User: What surface does this minibinder cover on its target, a bacterial HEAT repeat domain-containing protein?

Target: MRLKEMVMEMLQRGDSEGLEQLVLEQPSAIRYLQGRLWDAEQRVRQNAAEALGSAAATRPELGREILRRALWALNDESATNGAPVLPVIGEIGFHNPEVVAPFVGPMTSYLWDDGLRPGILRALSRIAESAPHLVTEVRAELLEIEHVEDPGEQACLDRLLAVKREGADGV

Starting binder: SKFRALLEENPDLTPKQRAKLEKKIEKLEAMLERYKKFHGDDPAKVQHLEDFFLEYLRYFIKKLKAQ

Predicted complex (target, then binder):
């Protein structure tokens, strides 16, 4: 069975442990997982993002390479076409905040693209689950976001603005 | 700007390729200037983003030439 077909079968089954091991043992699987970020089925997209991001916990250098590719995709001429990579950034940050930390600030540069902003906010929320201090560092940028029409996006932004740096209050 | 130096370093680009690169540079320059409004007092953070954008632009030029 070819590697591409193995990846697709594992994604459809939701074999999260098998996908994580496959990425760690055969990094060439990364490009097949990245391609499935544009899959028609949301479950496949989510499984691909989680598999790509979880590798960052065990192999930070692999996580940095995946992150670089994801961030470069945001600069494509069709910014809305790059939005499917944003969950991967969130998962990398959740599993290994040190890998994403240098780029949380730079990610806010994309907040003024309406096609990317919802995914940026969700990625920041995922990062905040393990490293809330990284999100508090960009509070000033988040406060500059003006009118948000979608109630779900506004709720996400409000939660991010409420994030506190752990230990800062002394409680 | 270091981004615009890439135009001089690549005189072999076609007019269409050069226009695509110039448009991309303009976008990244605007993003870097916005970033400086928030982090301009931290030269290391600004340099880090500038270096990342330069790395992307060299990759983008390589893609343009392969088309």

Reply: Its second and third helices cover a mostly helical surface running from Trp72 and Asn75, across Pro106 and Ser109, to Trp112 and the acidic Glu141 and Glu144. Residues mentioned from Arg68 upward are the target's, and lower numbers are the binder's. All structures and binding effects here are computed estimates, untested by experiment.

User: Tell me if Leu28Asn compromises predicted binding.

Reply: No, predicted binding strengthens. Leu28, on the second helix, only grazes target Asn75, whereas asparagine hydrogen-bonds to it, plausibly suiting this polar spot better. Binder Lys45 also gains a salt bridge with Glu137. This variant becomes the reference.

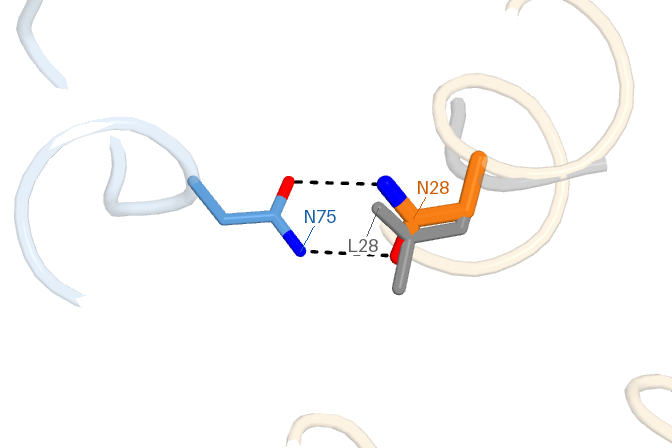
Leu28Asn beside Asn75, with the old side chain gray, the new one orange and target residues blue. In every panel, a dashed line is a polar contact in that particular model; the description keeps to bonds found in a majority of the models.

User: Is Arg34Phe+Leu49Ile+Tyr56Thr predicted to bind less well than the reference?

Reply: Yes, much weaker binding is predicted. Position 34 leaves target Trp112 for Ser109 and Glu141, while Ile49 keeps Pro106 but loses Ser109. Thr56 still meets Trp72 and Asn75, but lacks tyrosine's hydrogen bonds to Asp76 and the Asn75 backbone. No single mutation can be blamed.

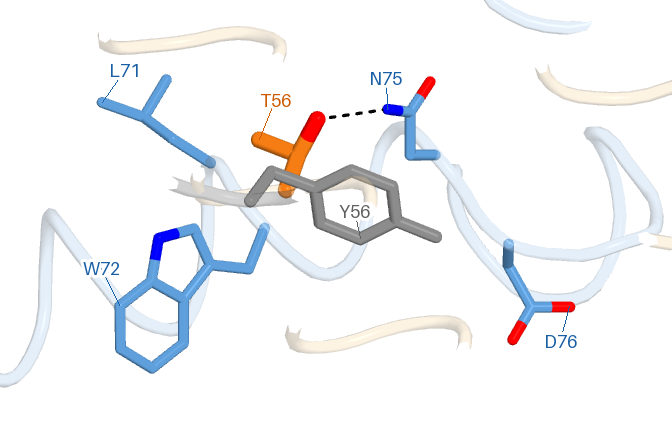
Tyr56Thr with Leu71, Trp72, Asn75 and Asp76.

User: What is the net effect of Phe38His?

Reply: A predicted loss in binding. Phe38, on the second helix, rests against target Trp112, Ala140, Glu141 and Glu144. Histidine adds a hydrogen bond to Glu144 but gives up Trp112, suggesting that nonpolar contact is worth more here.

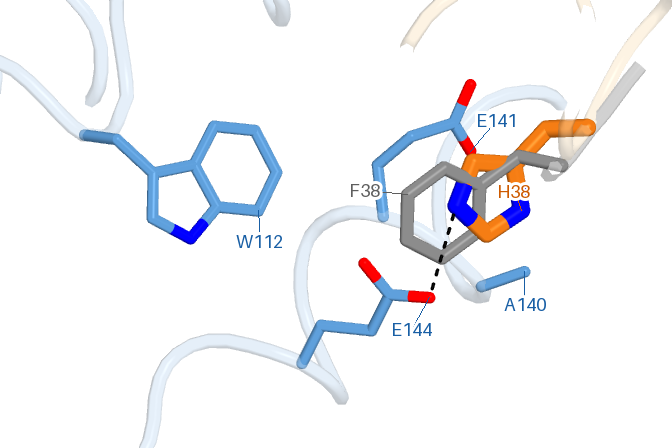
Phe38His with Trp112, Ala140, Glu141 and Glu144.

User: Assume Met31Trp+Lys37Glu+Phe52Tyr is introduced. Is binding predicted to drop?

Reply: Yes, sharply, and no reliable binding arrangement emerges. In the reference, Met31 touches target Ser109 and Tyr110, Lys37 pairs with Glu144, and Phe52 nestles among Leu71, Trp72 and Pro106. Added bulk, charge reversal or a buried hydroxyl could each contribute.

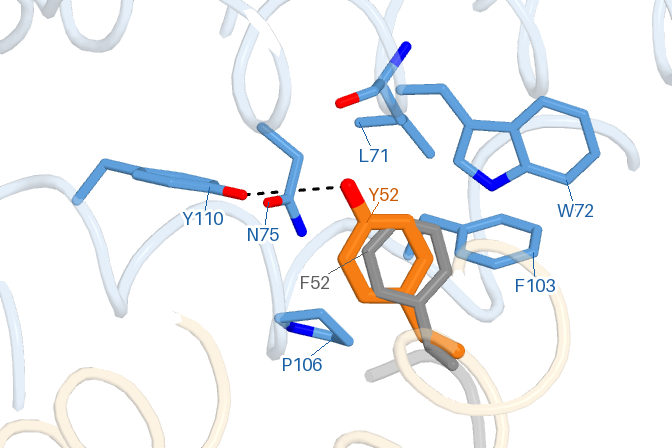
Phe52Tyr with Leu71, Trp72, Pro106 and neighbors.

User: True or false: Arg34Gln is predicted to make the binder weaker.

Reply: False; predicted binding barely shifts. Both side chains lie against target Trp112, so this contact apparently needs no positive charge. The reference keeps arginine.

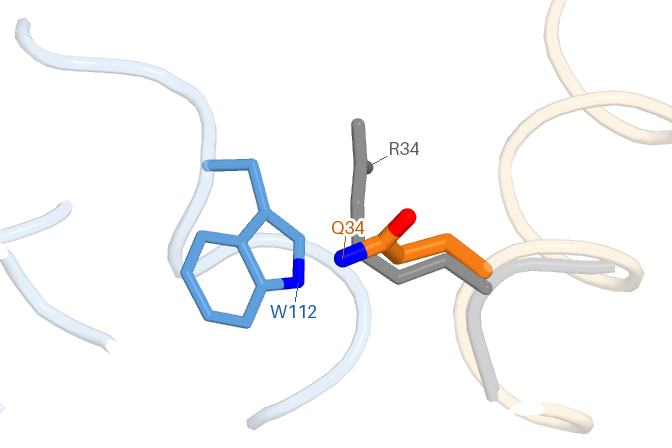
Arg34Gln beside Trp112.

User: Characterise the binding outcome of Phe38Trp.

Reply: Predicted binding is impaired. Tryptophan meets the same target residues as phenylalanine, so the larger ring finds no new partner. The Lys45–Glu137 salt bridge disappears, but the contacts offer no clear explanation.

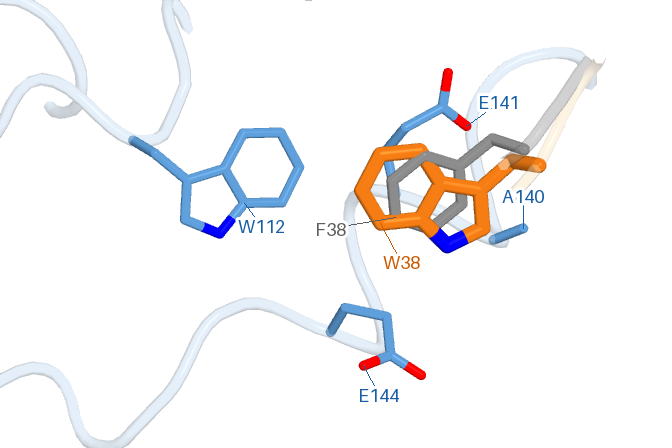
Phe38Trp with Trp112, Ala140, Glu141 and Glu144.

User: Tell me if Met31Gln compromises predicted binding.

Reply: No, modelled binding is about the same. Glutamine, flexible and similar in size to methionine, keeps target Tyr110 and hydrogen-bonds to Ser109. The Lys45–Glu137 bridge goes here too, so it seems dispensable. Met31 stays in the reference.

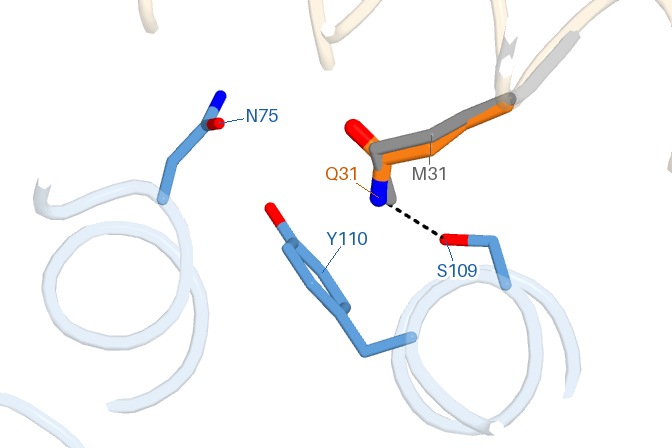
Met31Gln with Asn75, Ser109 and Tyr110.

User: Is weaker binding predicted for His48Phe+Tyr59Trp+Lys63Glu?

Reply: Yes, weaker binding is predicted. Along the third helix, Phe48 adds contact with target Phe103 but cannot make histidine's hydrogen bond to the Pro102 backbone. Trp59 retains Trp72, and Glu63 loses lysine's faint contact with Asp76. The missing bond or new negative charge may matter, but neither is isolated.

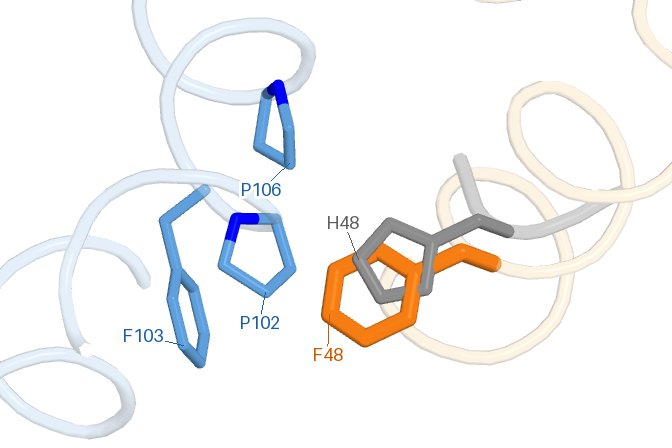
His48Phe with Pro102, Phe103 and Pro106.

User: What is the net effect of Lys27Ile+Arg34Glu+His48Val?

Reply: A large predicted loss. Ile27 drops lysine's light contacts around target Asn75. Position 34 leaves Trp112 and brings a negative charge near Glu144, which probably repels it. Val48 trades Pro102 and Pro106 for Phe103. Their individual shares are unknown.

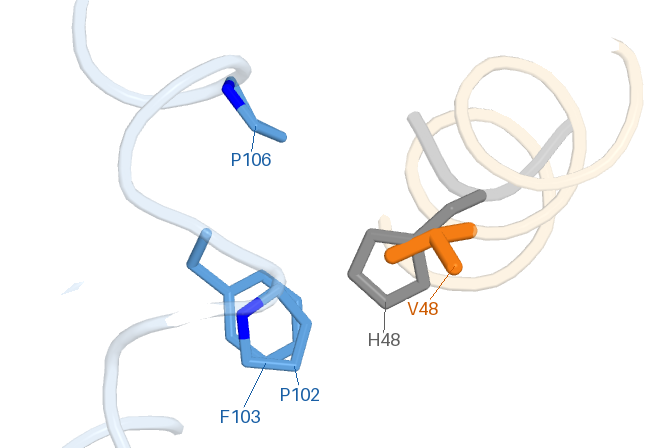
His48Val with Pro102, Phe103 and Pro106.

User: Assume Asn28Asp+Arg34Ile+Phe38Ile is introduced. Is binding predicted to drop?

Reply: Yes, steeply, with no dependable placement on the target. The mutations alter the hydrogen-bond partner of target Asn75 and two side chains resting on Trp112 at once, so the cause is unresolved.

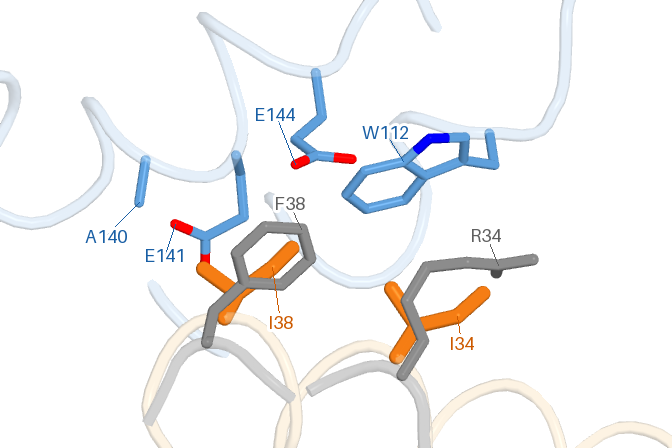
Phe38Ile and Arg34Ile laid onto the reference pose, with Trp112, Ala140, Glu141 and Glu144.

User: True or false: Lys37Ala+Glu55Ser+Lys63Glu is predicted to make the binder weaker.

Reply: True, it is predicted to be far weaker, and its position becomes uncertain. Alanine and serine cannot form the reference's salt bridges, Lys37 to target Glu144 and Glu55 to Arg68, while Glu63 could repel Asp76. These costs may add up.

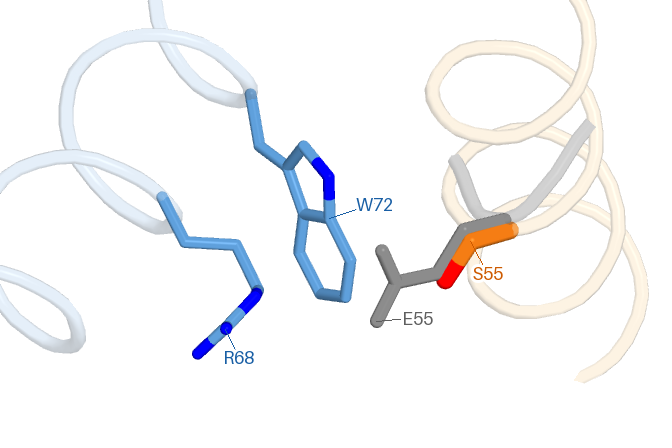
Glu55Ser laid onto the reference pose, with Arg68 and Trp72.

User: Characterise the binding outcome of Glu55Trp.

Reply: Predicted binding is severely impaired. On the third helix, tryptophan still touches target Arg68 and Trp72, but without glutamate's salt bridge. Binder Phe52 loses Trp72 and Lys24 loses its bond to Asn75, suggesting that the bulky ring disturbs the wider fit.

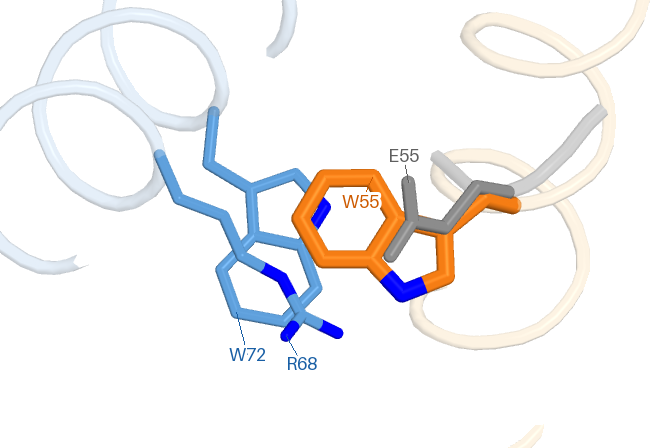
Glu55Trp with Arg68 and Trp72.

User: Tell me if Met31Trp alone compromises predicted binding.

Reply: Yes, heavily, according to the prediction. Tryptophan keeps target Ser109 and Tyr110, adding Asn75 and a hydrogen bond to the Ser109 backbone. Yet binder Phe38 loses Trp112 and Phe52 loses Pro106. Since glutamine is tolerated, excess size is the likely problem.

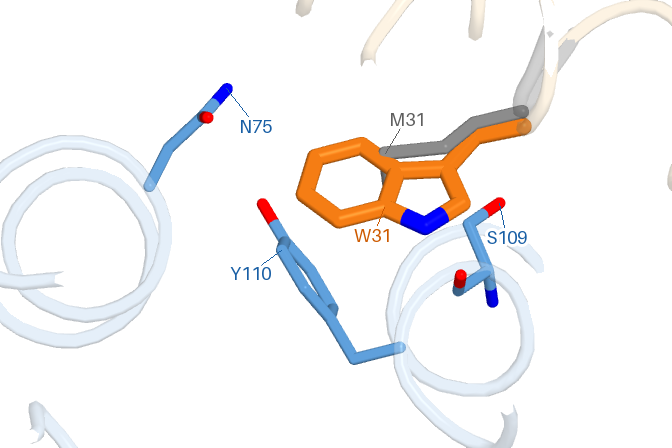
Met31Trp with Asn75, Ser109 and Tyr110.

User: Is Glu55Lys expected to bind less well than the reference?

Reply: Yes, far weaker binding is expected. Lysine leaves target Arg68 and Trp72 for Asn75, the binder shifts, and the Lys37 and Lys45 salt bridges break. Repulsion from Arg68 is a plausible cause.

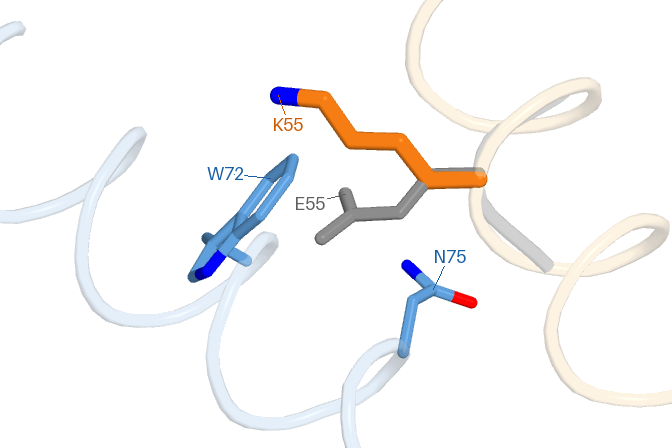
Glu55Lys with Trp72 and Asn75, the old binder laid onto the new pose.

User: What is the net effect of Lys24Glu?

Reply: A large predicted loss, with no trustworthy pose. Lys24, on the second helix, donates a hydrogen bond to the backbone of target Asn75. Glutamate cannot, and would probably be repelled by nearby Asp76 and Glu77.

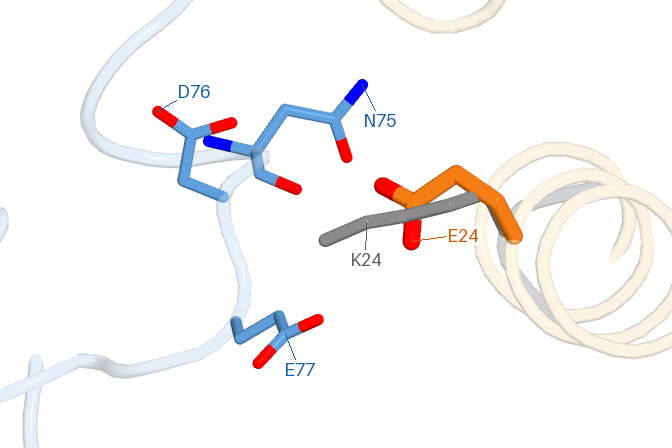
Lys24Glu laid onto the reference pose, with Asn75, Asp76 and Glu77.

User: Assume Phe38Ile+Asp51Asn+Glu55Asp is introduced. Is binding predicted to drop?

Reply: No, it is predicted to rise, and this variant becomes the reference. Ile38 keeps phenylalanine's target partners, including Trp112, and position 51 makes no lasting contact either way. Asp55 remains acidic but loses the Arg68 salt bridge and only brushes Trp72. The Lys37 and Lys45 bridges also go, so none of these bridges seems essential. These contacts don't explain the gain, and no mutation earns individual credit.

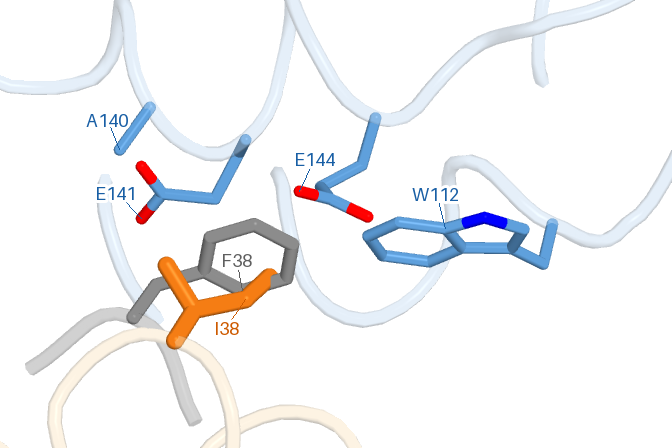
Phe38Ile with Trp112, Ala140, Glu141 and Glu144.

User: Which design is best overall, and what does this target want?

Reply: Leu28Asn+Phe38Ile+Asp51Asn+Glu55Asp, with a confidently modelled interface and far better predicted binding than the start.

Final binder: SKFRALLEENPDLTPKQRAKLEKKIEKNEAMLERYKKIHGDDPAKVQHLENFFLDYLRYFIKKLKAQ

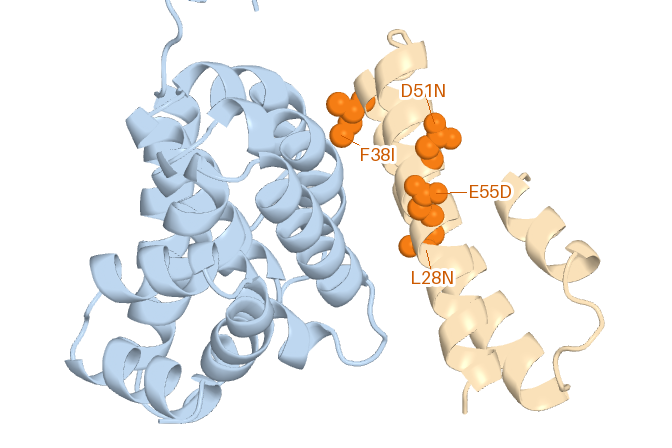
The final complex, target pale blue and binder pale orange, with side chains that differ from the start as orange spheres.

The predictions favor hydrogen bonds to target Asn75 from binder Lys24, Asn28 and Tyr56. They favor a slim methionine or glutamine at 31, arginine or glutamine at 34, and a medium-sized nonpolar side chain at 38 against Trp112. Position 55, near Arg68, does best with an acid.

The best design also retains Phe52, Tyr56 and Tyr59 around target Trp72, and His48 and Leu49 against Pro106, while Lys63 pairs with Asp76; none of these is varied alone. The predictions argue against tryptophan at 31, 38 or 55, histidine at 38, and charge reversal at 24 or 55.